Antibody variants against a Streptomyces isomerase

Target isomerase: MPNLTVDYSEPLAGTFDATALGRDLHIAVEKTVGSSPSACRTHFRRIEQSVIGEGGELGDSTDVAHIEVALFAGRTTEAKAELASAVLALAKERVTALPGRRLRLSVHISELDQATYLTHQA

Starting antibody Fv, numbered sequentially along each chain: VH: QVQLVQSGAEVKKPGSSVKVSCKASGGTVNSDIASWVRQAPGQGLEYLGYINLYRGKTRYNQKFKGRVTITADKSTSTAYMELSSLRSEDTAVYYCARPYVTNGEYDYYKYWGQGTMVTVSS VL: DVVMTQSPLSLPVTLGQPASISCRSSQSVLDDFGDHWLYWFQQRPGQSPRRLIYKVSNRSSGVPDRFSGSGSGTDFTLKISRVEAEDVGVYYCMQGLSYPATFGQGTKLEIK

All structures and effects described here were computed, and none was measured by experiment.

Step 1. Light Y99N, in CDR-L3, was predicted to weaken binding greatly. The tyrosine had lain against target G56, with a backbone hydrogen bond to target E54. The variant could not be placed reliably on the target, so the need for a ring over the glycine was only an inference.

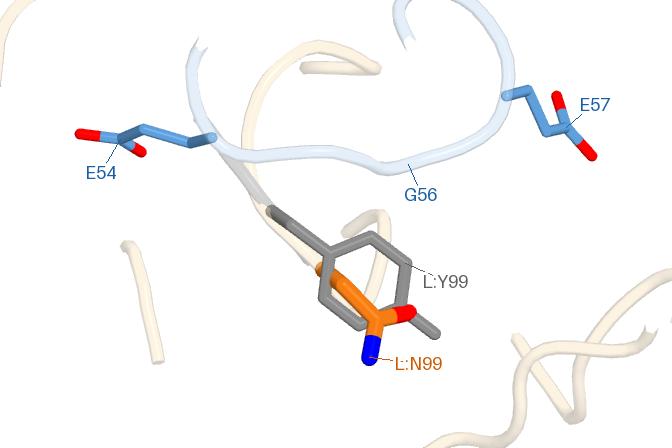
Light Y99N with target E54, G56 and E57, showing the old side chain in gray, the new one in orange and target residues in blue. Throughout, dashed lines are the polar contacts of just the one model drawn; only those that persist from model to model count as bonds in the text.

Step 2. With light G96F, also in CDR-L3, computed binding went down. The phenylalanine pressed against target L58, which the glycine had only grazed. Among several shifts nearby, heavy Y106 lost its packing against target E57 and L58, suggesting that the added ring crowded a useful neighbor. The starting design remained the incumbent.

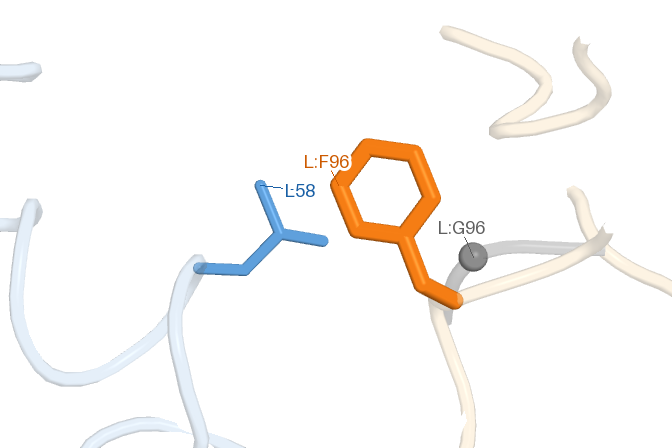
Light G96F beside target L58.

Step 3. Heavy N30L, in CDR-H1, came out ahead in the prediction and became the incumbent. A backbone hydrogen bond to target G100 gave way to a glancing contact, but heavy G104 gained a backbone bond to target L103. Salt bridges also formed from heavy D32 to target R101 and from light D35 to target R102. The benefit probably came from this resettling, since the leucine itself touched so little.

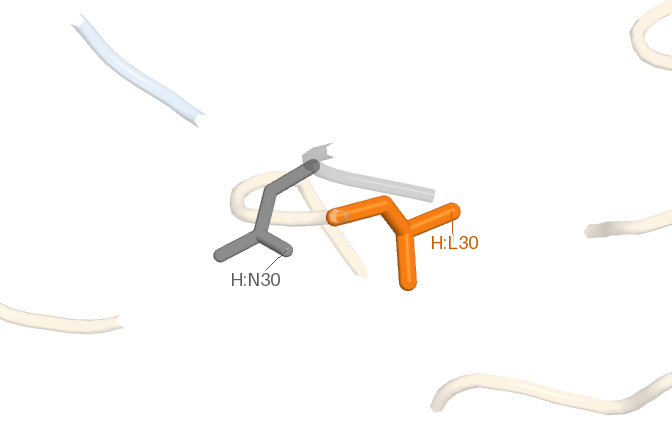
Heavy N30L, with no target residue near enough to be drawn.

Step 4. Light Q27F, in CDR-L1, left predicted affinity essentially unchanged and was not kept. The glutamine had only brushed target E54, and the phenylalanine found no lasting partner, as might be expected at the rim of an interface.

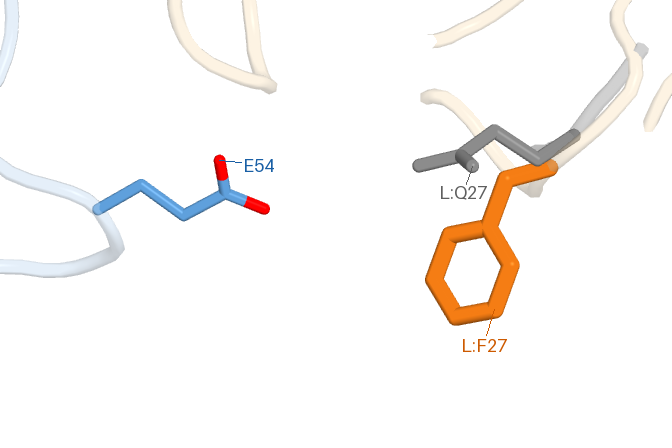
Light Q27F shown with target E54.

Step 5. Computed binding fell sharply with heavy Y109V, in CDR-H3. The tyrosine had both leaned on target E57 and hydrogen-bonded to it. No dependable model of the new complex emerged, but a short valine without a hydroxyl presumably could not serve that carboxylate.

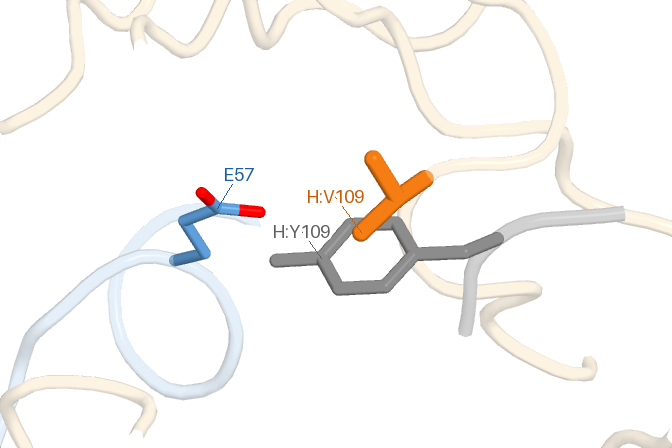
Heavy Y109V and target E57.

Step 6. Heavy Y108W, next door in CDR-H3, was far inferior by the score. Tryptophan kept the tyrosine's contact with target E57 and reached L58 as well. However, heavy Y106 lost its hydrogen bond to that glutamate, heavy Y109 lost its packing there, and the bridge from light D35 to target R102 broke. The larger ring seemed to gain contact at its neighbors' expense.

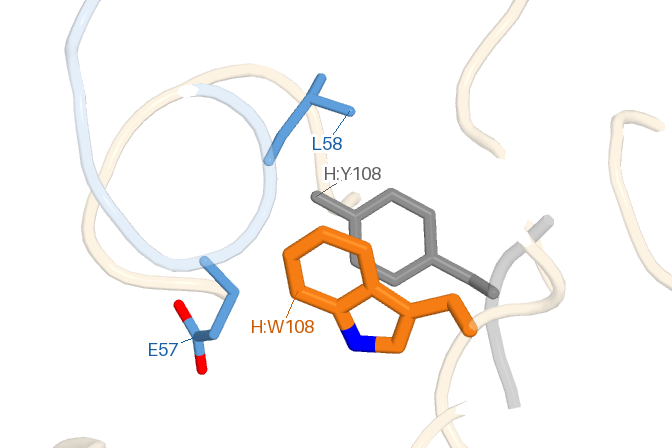
Heavy Y108W with target E57 and L58.

Step 7. Predicted affinity decreased with heavy E105D, in CDR-H3. The shorter acid preserved the salt bridge to target R104, and heavy G104 even added a backbone hydrogen bond to that arginine. The contacts did not account for the decline.

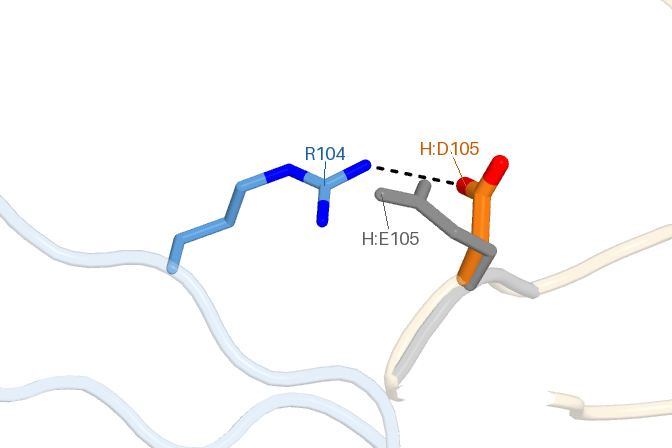
Heavy E105D beside target R104.

Step 8. Light S98H, in CDR-L3, finished about level with the incumbent in the prediction and was set aside. Histidine retained the serine's hydrogen bond to target E54 and added some packing, which suggested that a small polar group already did the job.

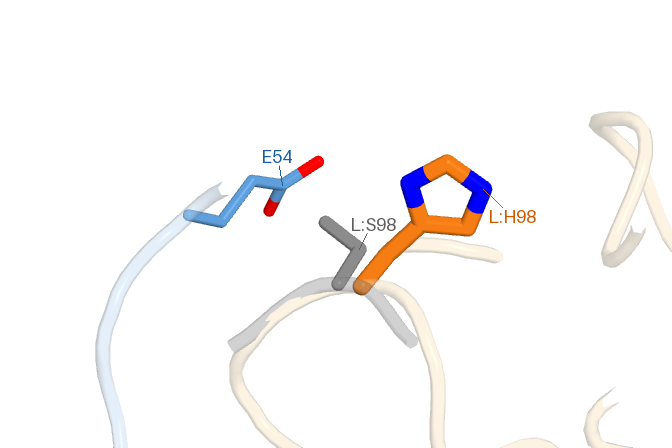
Light S98H with target E54.

Step 9. Heavy Y108N was predicted to weaken binding. Asparagine scarcely reached target E57, against which the ring had rested. Elsewhere in CDR-H3, heavy V101, G104 and E105 lost interactions with target R101, L103 and R104, respectively. Taken with the tryptophan result, this implied that a tyrosine-sized residue helped seat the whole loop.

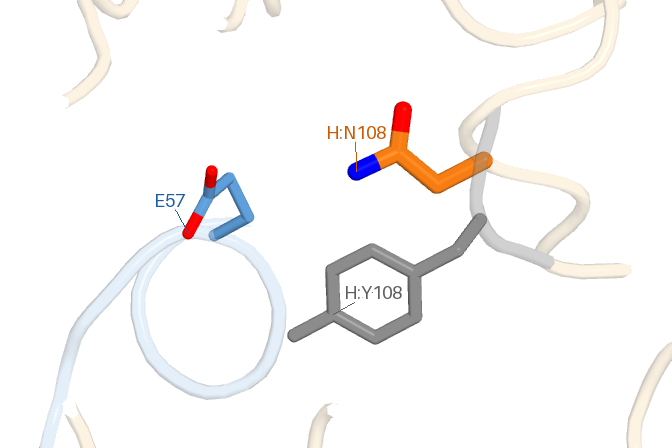
Heavy Y108N near target E57, with the old binder superimposed on the new pose.

Step 10. Light F33Q, in CDR-L1, came out behind in the prediction. The phenylalanine had lain against target R104, whereas glutamine made only marginal contact, and light D35 lost its bridges to target R102 and R104. An aromatic face suits arginine's flat, charged group, and the amide was probably a poor replacement.

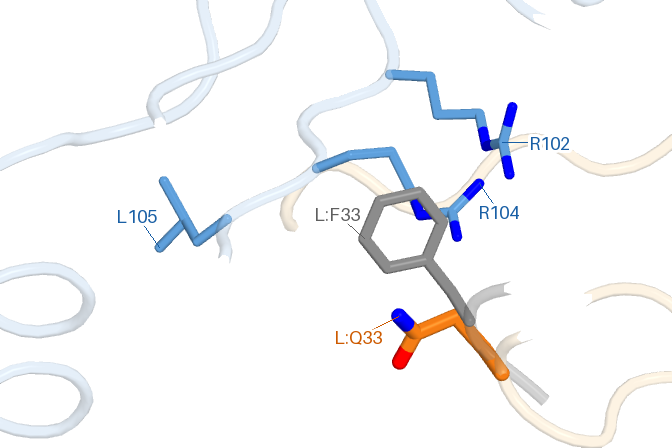
Light F33Q with target R102, R104 and L105.

Step 11. Heavy Y106F + light W37Y, in CDR-H3 and CDR-L1, increased predicted affinity, and both substitutions were carried forward. Heavy F106 traded the tyrosine's hydrogen bond to target E57 for packing, while staying against target L58, S61 and R102. Light Y37 kept the tryptophan's contact with target L58 and replaced its packing against R102 with a hydrogen bond. The pair apparently outweighed the loss of heavy Y109's packing against target E57 and light D35's bridge to target R102, but neither substitution was tested alone.

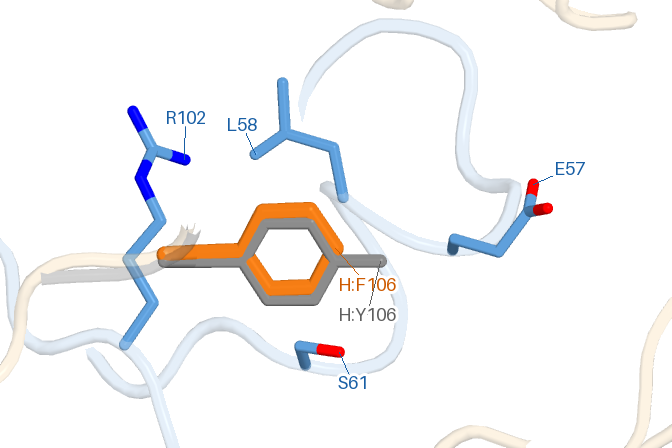
Heavy Y106F among target E57, L58, S61 and R102.

Step 12. With heavy S31Y + light Y37D, in CDR-H1 and CDR-L1, computed binding dropped steeply. Heavy Y31 settled against target L98 and R101, whereas the serine had only skimmed target S61 and G100. Light D37 gave up the hydrogen bond to target R102 and most contact with L58. The bridge from heavy D32 to target R101 and the backbone bond from heavy G104 to target L103 also disappeared. Replacing a ring with a charge beside leucine was a plausible cause, though either substitution could have been responsible.

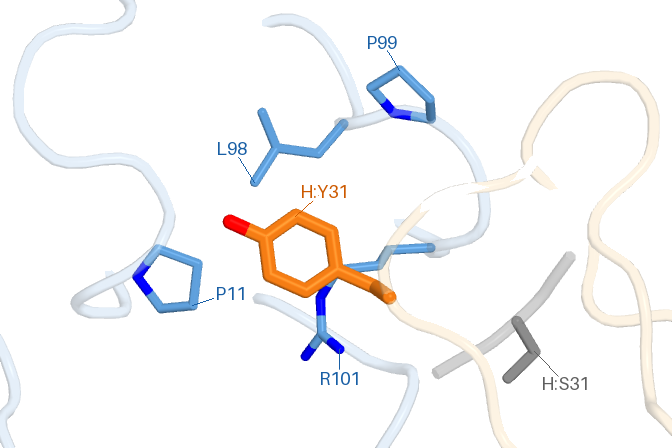
Heavy S31Y with target P11, L98, P99 and R101, the old binder overlaid on the new pose.

Step 13. Heavy D32E, in CDR-H1, was predicted to strengthen binding and joined the incumbent. Glutamate kept the salt bridge to target R101 and also lay against that arginine, as heavy R55 now did too. The extra methylene likely allowed a closer fit without sacrificing the charge pair.

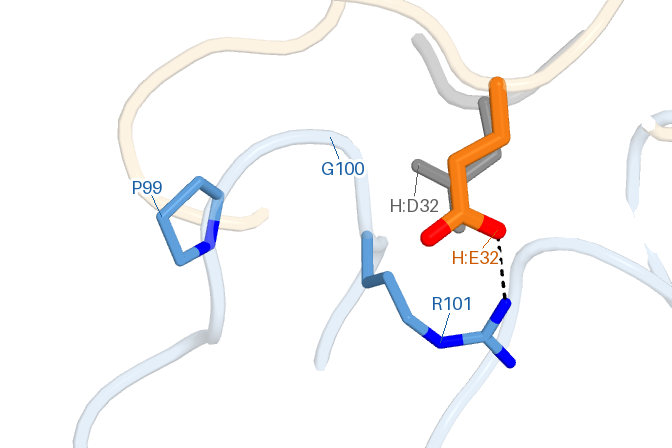
Heavy D32E with target P99, G100 and R101.

Step 14. Heavy R55S, in CDR-H2, made no appreciable difference to computed binding and was not adopted. The arginine had rested against target R101 despite their like charges, while serine merely grazed target D60. Relief of repulsion may have offset the lost packing.

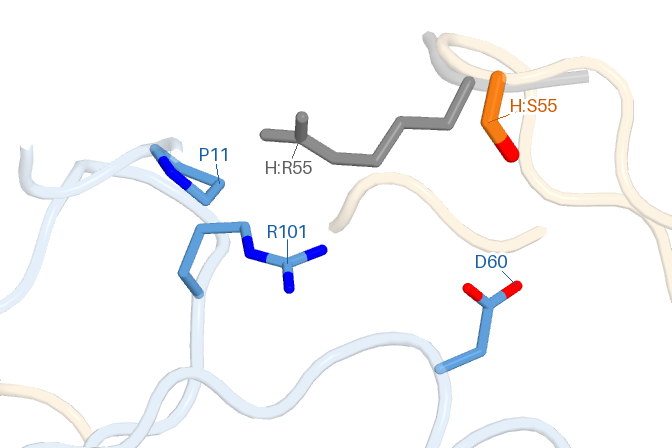
Heavy R55S with target P11, D60 and R101.

Step 15. Heavy R55L + heavy Y108G fell far behind the incumbent in the prediction. Leucine hardly reached target D60 or R101, and glycine lost the tyrosine's hold on target E57. Heavy F106 slipped off target S61 and R102, although light D31 gained a bridge to target R104. The earlier single substitutions made glycine the likelier cause, but this pair could not establish that.

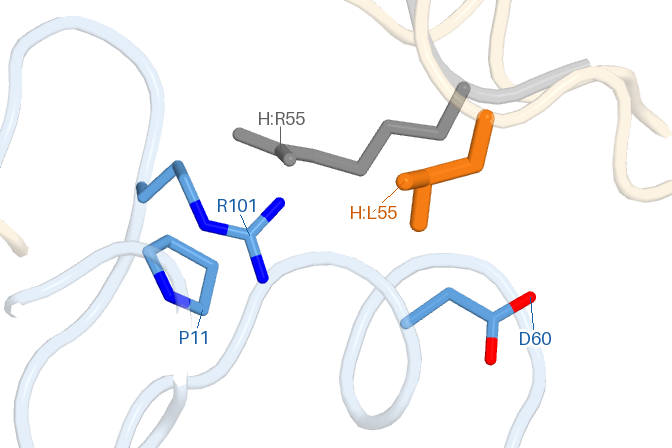
Heavy R55L with target P11, D60 and R101.

The best design overall was that of step 13, carrying heavy N30L + heavy D32E + heavy Y106F + light W37Y. It was far superior to the start by the score, and its interface was modelled with confidence.

Final sequence: VH: QVQLVQSGAEVKKPGSSVKVSCKASGGTVLSEIASWVRQAPGQGLEYLGYINLYRGKTRYNQKFKGRVTITADKSTSTAYMELSSLRSEDTAVYYCARPYVTNGEFDYYKYWGQGTMVTVSS VL: DVVMTQSPLSLPVTLGQPASISCRSSQSVLDDFGDHYLYWFQQRPGQSPRRLIYKVSNRSSGVPDRFSGSGSGTDFTLKISRVEAEDVGVYYCMQGLSYPATFGQGTKLEIK

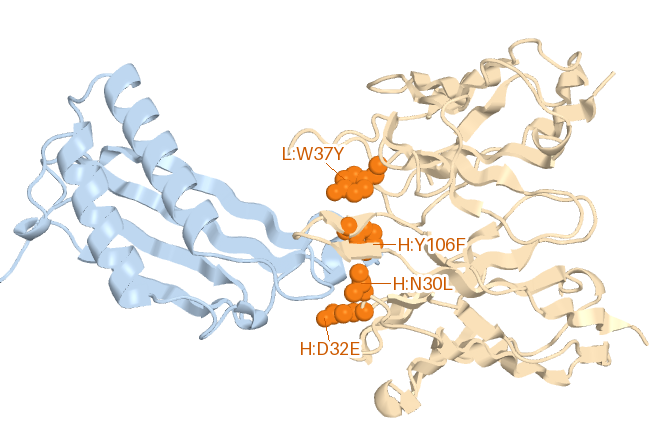
The whole final complex, with the target in pale blue, the binder in pale orange and side chains that differ from the start as orange spheres.

The predictions favored a binder that served both an acidic and a basic stretch of the target. On the acidic side, target E57 took hydrogen bonds from heavy S35, Y47 and Y109 and was surrounded by heavy I33, Y50, F106 and Y108. Heavy Y50 and light Y99 covered target G56, while heavy F106 and light Y37, favored as a pair, met target L58. Tyrosine outranked every alternative tried at heavy 108, heavy 109 and light 99.

On the basic side, the predictions favored acids with enough reach. Glutamate beat aspartate at both heavy 32 and heavy 105, facing target R101 and R104. Light D31 and D35 added bridges to target R102 and R104, and the latter arginine was better served by a ring than an amide at light 33. Leucine was preferred at heavy 30, probably indirectly, while light 27, light 98 and heavy 55 tolerated the single substitutions tried. The changes to avoid, by these predictions, were stripping rings from the interface, shortening the glutamates, and adding bulk at light 96 or heavy 108, where new contact with target L58 came with losses nearby.